The starting design was an antibody Fv resting against the helices of a bacterial HEPN domain-containing protein. All structures and binding effects described here came from computer models, not from measurements.

Target: MNRARDWLEQARHNLRHAQGSLGLGDYAWACFAAQQAAEAALKGLHLARGQVAWGHSILDLLADLPEDVDVPEDLVEAAKVLDKYYIPTRYPDAHPAGPAARHYTRLEAEEALDLAQKILAFVEEKL

Starting design: VH: QVQLKESGPGLVAPSQSLSITCTVSGFSLNDLAVNWVRQPPGKGLEWLGMIEESGSTSYNSALKSRLSISKDNSKSQVFLKMNSLHTDDTARYYCARSLVDALGYWGQGTTLTVSS VL: DIQMTQSPASLSASVGETVTITCRASGNIYRQLAWYQQKQGKSPQLLVYYASTLRDGVPSRFSGSGSGTQYSLKINSLQPEDFGSYYCQHYFNDPYTFGGGTKLEIK

Computed backbone of the complex, before any changes:
């Protein structure tokens, strides 16, 4: 079993978690899980292409794809939006639903899910 | 290039079992799910079930007791089995590859007629 | 199970017209909805996923919209190749139920 499959399974799980969180009204968690879904999907694509990719930036992960992979401009824009939803873990109390959680909107969570779906579709087309 | 192709017996008697094979190319069954859908003559589409990349299966709840989906990753084949056939099971049967859980790529379908 | 009520069941329109097809889900499907086109004698083809994301290669005159339980497919400026049957499908939970279909015919 190659490790690309494990990343792709993680990406699909993260997307279902984002969908569930949206359904529960947990918009901060939905946005974060959407970013995590896109991150895992792109790491799976890198491994399927014989690369190991590091980091959490969707934009960097897209930029680091091999030159023969054509990345549409609208995915670059999607990556910039998704990157703002990454929550670093370098602080012990950093959590997806921390004190700012009540400031996330349903509109933002719906957009994050839409953009993560676009990244996943791109990855699945390139496998 | 992604392709799916269904093959089956064409004609089967009632109470017997159906086995349809979906042969895929252009992707790995280790990476992507495959779904089964049927369409009775002149009628709409009915989802039957799917097999995920992990091997996990799910089924239409109304048909679950009669359906079994399996795969052989090394042969790039997905199998649909249906027991206790009725004339109402007469339909065109499709396999389809997922694209973010939607059905992104479809086979041409194969017709099953259930008749005495 | 979530049921999809698709309307209208049939629709006649002229080339150049704008038409709208609707689907109502019996419960919230959180935009996990696809639209398919099926020309007579052919397999269905994916047009739209996640309610509004257009599949690559689908003409921009197609657009999907909606949230919650109410969804629509709009076709602007109909072309001769757009006539056929259209189906919605949700994929929120099992079973992934289709709508009853809409047959779009040339007037």

Numbering runs sequentially along each chain, with H: marking the heavy chain, L: the light chain, and no prefix the target. CDR-H3 lay across Q117, L120, A121, E124 and E125, while the other heavy loops reached R5, L8, R12 and L127. The light chain met Q19, G23 and the helix from L113 to E125. Each step was compared with the reference, the best design up to then.

## Step 1: A framework tyrosine

The first edit was Y to L at position L:49, whose ring rested on A121. The variant ranked far worse, and its placement on the target was uncertain. Leucine may have been a poor substitute for a broad ring over a small alanine.

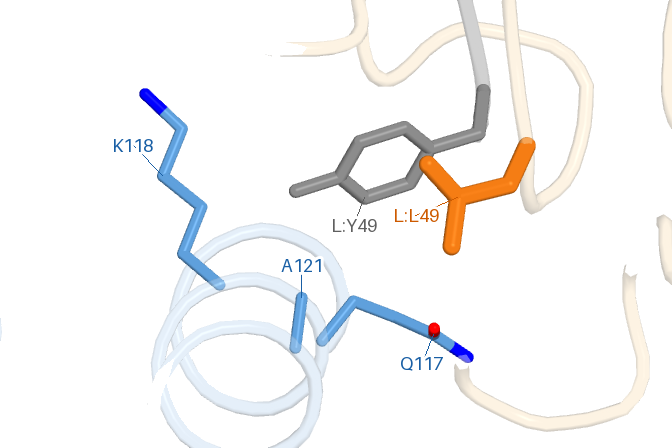
Y to L at L:49 near Q117, K118 and A121, with the old side chain gray, the new one orange and target residues blue. Each close-up shows one of several predicted models, with close polar atoms joined by dashes; the description keeps to bonds found in a majority of the models.

## Step 2: Both first loops

Next came L to P at position H:32, which leaned on E124 and L127, and R to Y at position L:31, which grazed D114. Predicted binding was greatly reduced. No reliable pose emerged; proline's backbone constraint or the lost positive charge could have been responsible.

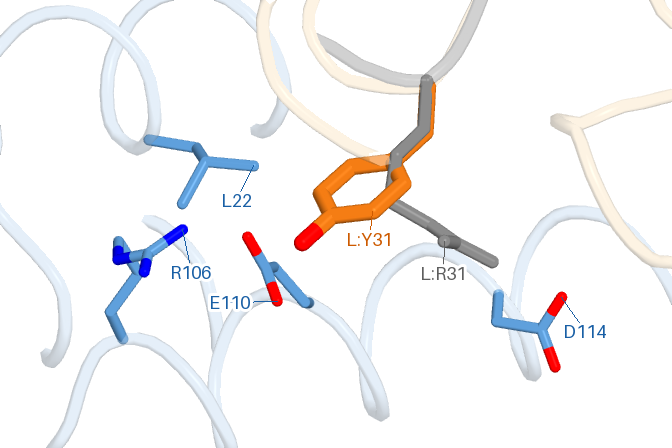
R to Y at L:31, overlaid on the earlier pose, near E110 and D114.

## Step 3: Methionine and lysine

This step paired L to M at position H:99, against A121 and E125, with T to K at position L:53, against K118. It ranked far lower and could not be positioned with confidence. Repulsion between the lysines was plausible, but neither edit was isolated.

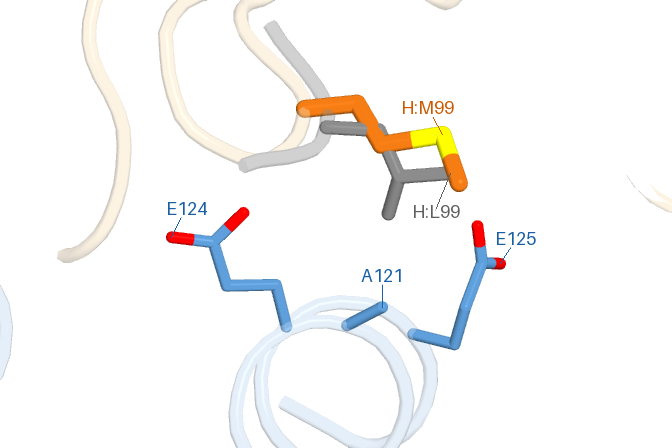
L to M at H:99 beside A121, E124 and E125.

## Step 4: A small hydroxyl

Y to T at position L:49 again replaced the ring on A121. This was predicted to weaken binding sharply, and the pose was unresolved. Together with leucine, threonine suggested that the site needed tyrosine's size or shape.

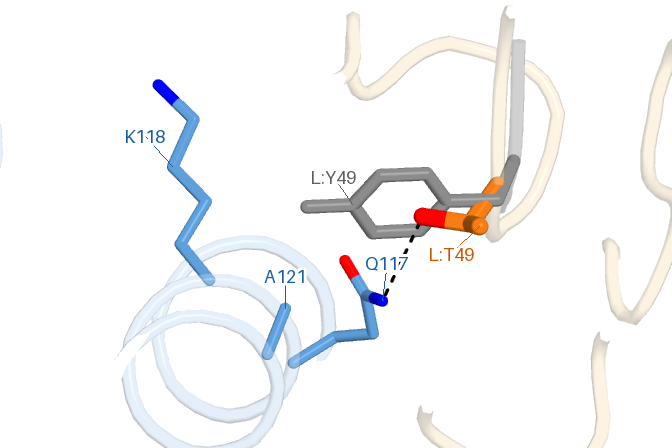
Y to T at L:49 beside Q117, K118 and A121.

## Step 5: Two light-chain sites

Q to R at position L:32, which hydrogen-bonded to Q19, accompanied Y to N at position L:49, over A121. The pair ranked far worse, with no dependable placement. Losing the tyrosine may have sufficed, leaving arginine's effect unknown.

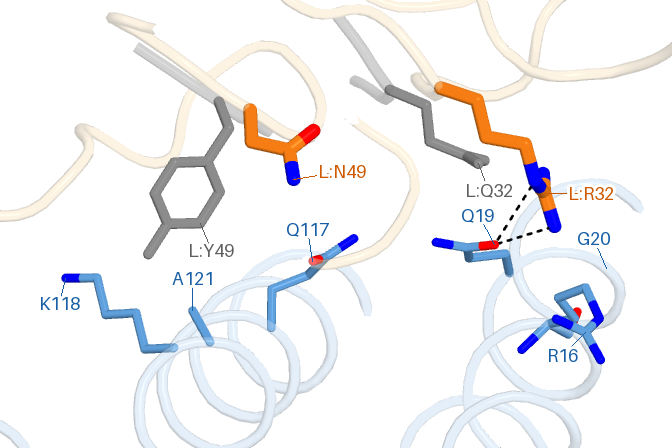
Q to R at L:32 and Y to N at L:49, with Q19, Q117 and A121.

## Step 6: CDR-L3

Y to D at position L:96 changed a residue with no lasting target contact. The design was predicted to bind worse. Aspartate made no stable contact either, so the contacts offered no explanation.

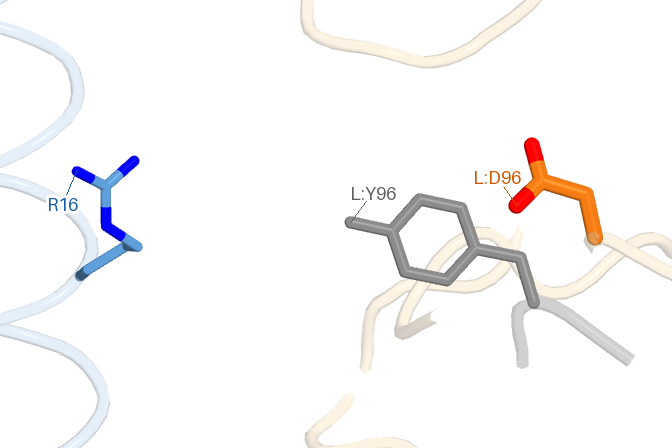
Y to D at L:96, shown with R16.

## Step 7: Two heavy-chain leucines

The edits were L to N at position H:32, against E124 and L127, and L to D at position H:99, against A121 and E125. Predicted binding was much reduced, and the pose was unclear. Both removed nonpolar surface, and aspartate may also have been repelled by the glutamates.

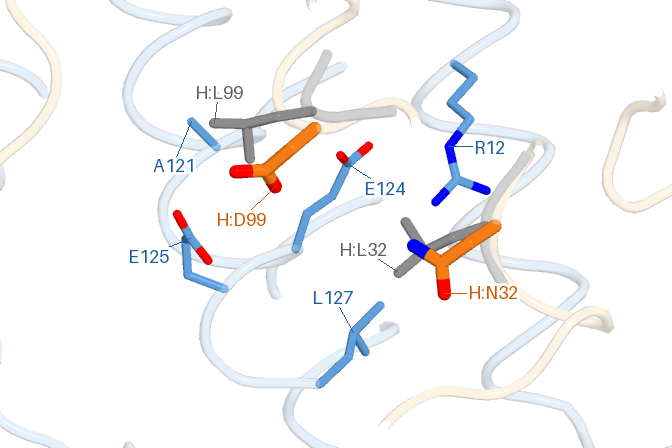
L to N at H:32 and L to D at H:99, overlaid on the earlier pose, near A121, E124, E125 and L127.

## Step 8: Lysine in CDR-H3

S to K at position H:98 replaced a serine that brushed E124. It ranked lower. The lysine lay near R12, and H:L32 lost contact with L127, suggesting that charge repulsion disturbed the local packing.

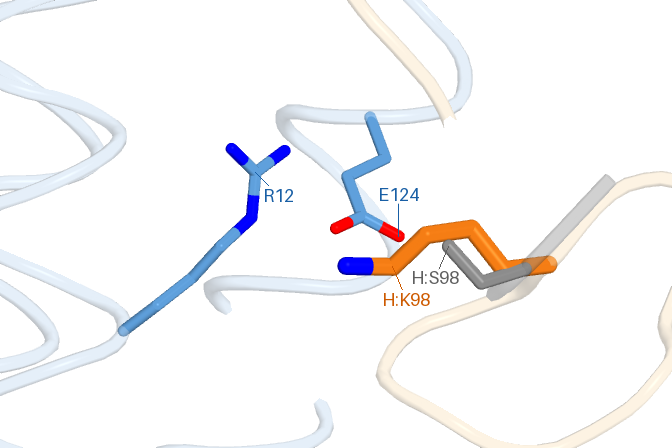
S to K at H:98, with R12 and E124.

## Step 9: Three edits at the rim

N to D at position H:30 altered a faint contact with R5. With it came Y to M at position L:30, which lay on G23, and Q to N at position L:32, hydrogen-bonded to Q19. The trio ranked better and became the reference.

H:D30 formed a salt bridge with R5, and H:R97 gained a hydrogen bond to the E124 backbone. Both new light-chain residues touched the target only lightly. The added bonds may have outweighed that loss, though no edit could be credited alone.

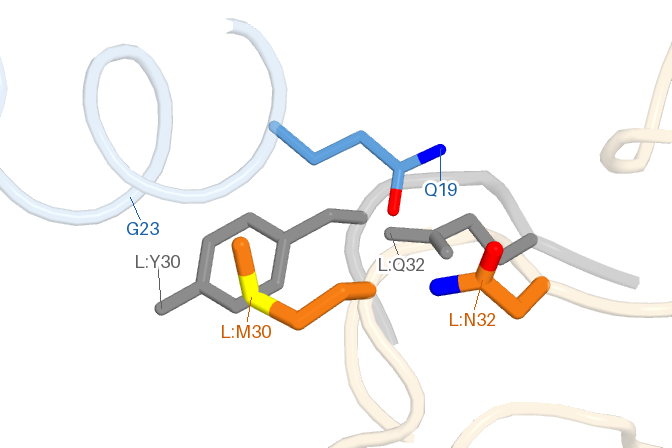
Y to M at L:30 and Q to N at L:32, near Q19 and G23.

## Step 10: Threonine and serine

T to S at position L:53 removed a methyl group from a residue pressed against K118. Predicted binding was improved, and the edit joined the reference. Serine only skimmed K118, so it perhaps eased crowding.

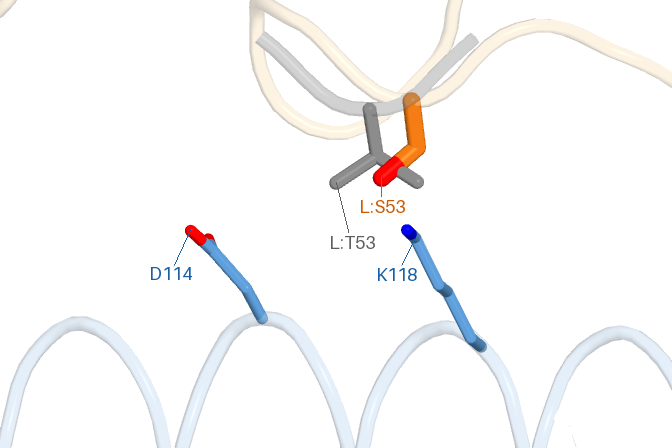
T to S at L:53 near D114 and K118.

## Step 11: A charge reversal

R to E at position L:31 replaced an arginine that by now formed a salt bridge with D114. The variant ranked far lower. Glutamate held no target contact, probably because attraction to D114 had turned into repulsion.

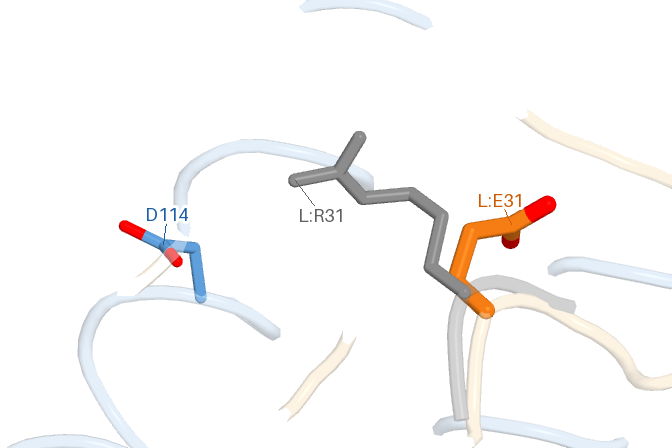
R to E at L:31, shown with D114.

## Step 12: Two tyrosines

Y to Q at position H:105, which both lay against and hydrogen-bonded to E125, came with Y to F at position L:50, on L113, D114 and Q117. The result ranked worse. Phenylalanine kept those contacts, glutamine kept only the hydrogen bond, and H:R97 gained a salt bridge with E125. Lost ring packing at H:105 was a possible, unisolated cause.

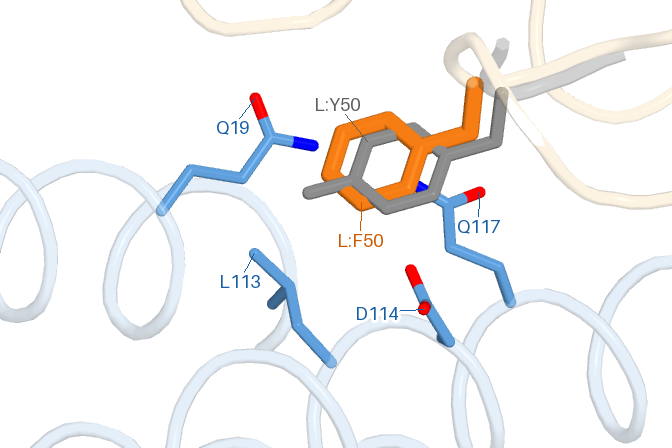
Y to F at L:50 beside L113, D114 and Q117.

## Step 13: Three heavy-chain sites

The edits were D to Y at position H:30, R to K at position H:97 and Y to L at position H:105. The old residues bonded to R5, the E124 backbone and E125, respectively. Together the edits were predicted to weaken binding. Tyrosine rested on R5, lysine paired with E125, and leucine lost contact. The new salt bridge apparently did not repay the lost bonds.

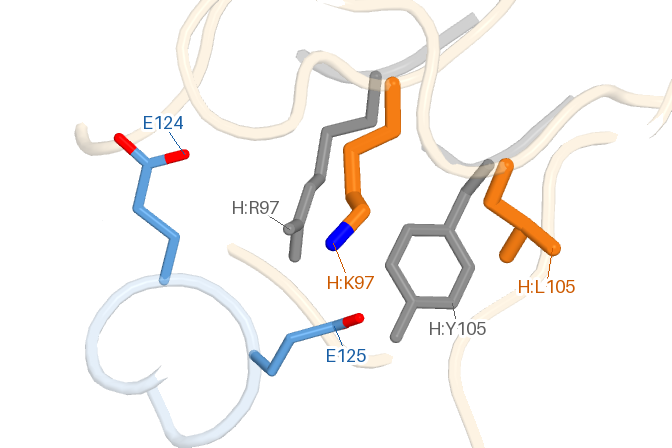
R to K at H:97 and Y to L at H:105, near E124 and E125.

## Step 14: Leucine and glycine

D to L at position H:31 changed a residue that touched L8 and L127 and hydrogen-bonded to R12 through its backbone. Alongside came S to G at position H:56, which had no regular contact. The pair ranked higher and became the reference.

Leucine kept those contacts and added A4 and R5, while glycine stayed clear. H:E53 gained packing and a backbone hydrogen bond with R5, though it also neared the like-charged E9. Leucine probably suited this largely nonpolar patch, but glycine may have contributed.

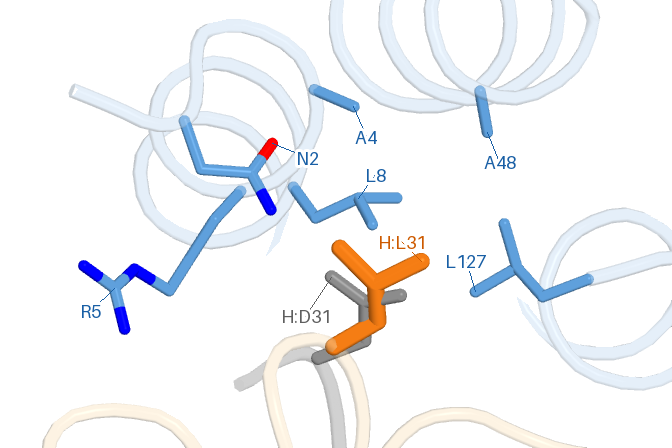
D to L at H:31 among A4, R5, L8 and L127.

## Step 15: Across both chains

This step combined S to R at position H:54, which grazed R5 and E9; L to M at position H:99, on A121, E124 and E125; and Y to E at position L:49, on Q117 and A121. The design was predicted to bind far worse.

Arginine formed salt bridges with D6 and E9 but approached R5. Methionine shifted toward L120, and glutamate scarcely reached the target. H:L31 lost R12 and L127, and H:L32 lost E124. The binder seemed to have slipped, and new salt bridges did not compensate.

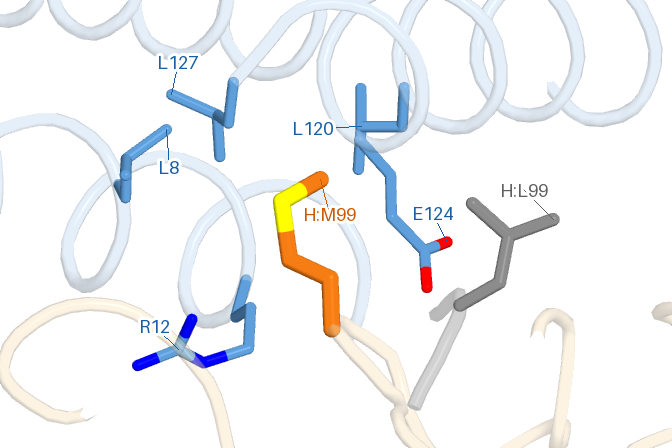
L to M at H:99, with the old binder overlaid on the new pose, near L120 and E124.

## Step 16: Two aromatic replacements

R to Y at position H:97, bonded to the E124 backbone, was paired with Y to F at position L:49, on Q117 and A121. The variant ranked far worse and had no trustworthy pose. Either the arginine or the tyrosine hydroxyl might have mattered.

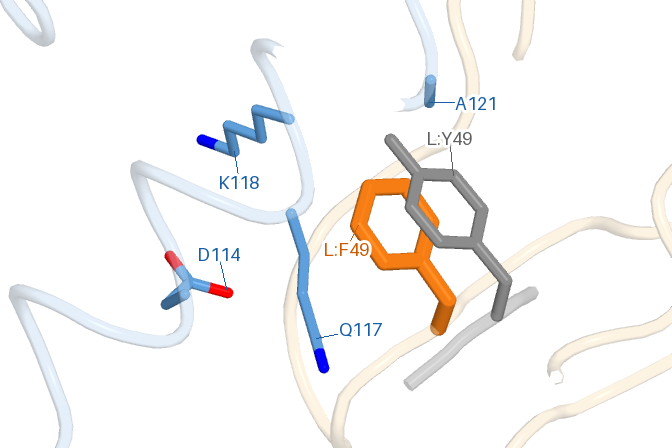
Y to F at L:49 near Q117, K118 and A121.

## Step 17: A ring in CDR-H1

L to Y at position H:31 enlarged the residue touching A4, R5, L8 and L127. Predicted binding was essentially unchanged, so leucine stayed. Tyrosine kept every contact and added A48, suggesting that the patch had spare room but little more to offer.

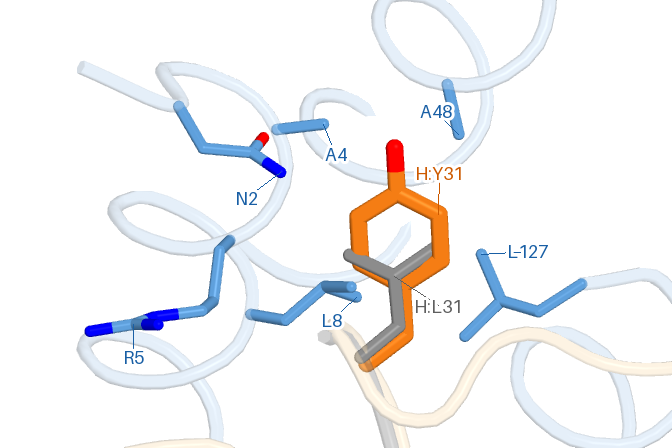
L to Y at H:31 among A4, R5, L8, A48 and L127.

## What the predictions favored

The best design came from step 14 and carried H:D30, H:L31, H:G56, L:M30, L:N32 and L:S53. It ranked far above the start, with a confidently modelled interface in which L:N32 hydrogen-bonded to Q19, although the H:D30 salt bridge was no longer evident.

Final design: VH: QVQLKESGPGLVAPSQSLSITCTVSGFSLDLLAVNWVRQPPGKGLEWLGMIEESGGTSYNSALKSRLSISKDNSKSQVFLKMNSLHTDDTARYYCARSLVDALGYWGQGTTLTVSS VL: DIQMTQSPASLSASVGETVTITCRASGNIMRNLAWYQQKQGKSPQLLVYYASSLRDGVPSRFSGSGSGTQYSLKINSLQPEDFGSYYCQHYFNDPYTFGGGTKLEIK

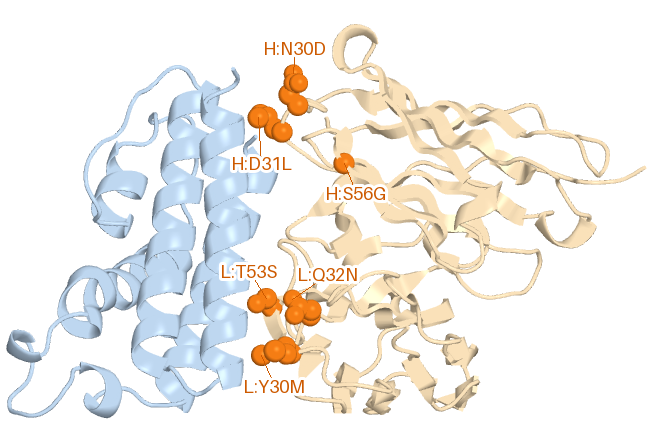
The final complex, with the target pale blue, the binder pale orange and side chains changed from the start as orange spheres.

The predictions favored tyrosine at L:49 over Q117 and A121, a positive side chain at L:31 for D114, and a small serine at L:53 beside K118. The patch around L8 and L127 appeared to suit leucine or tyrosine at H:31.

H:L32, H:L99 and H:V100 supplied nonpolar packing from L120 to L127, and L:Y50 covered L113, D114 and Q117. Polar support came from H:E53 with R12, H:R97 with the E124 backbone, and H:Y105 and L:R55 with E125. These residues were edited only in combination or never, so their individual importance remained uncertain.

The predictions argued against removing the ring at L:49, placing an acid at L:31 or L:96, putting lysine at H:98 near R12, and trading established packing for extra salt bridges.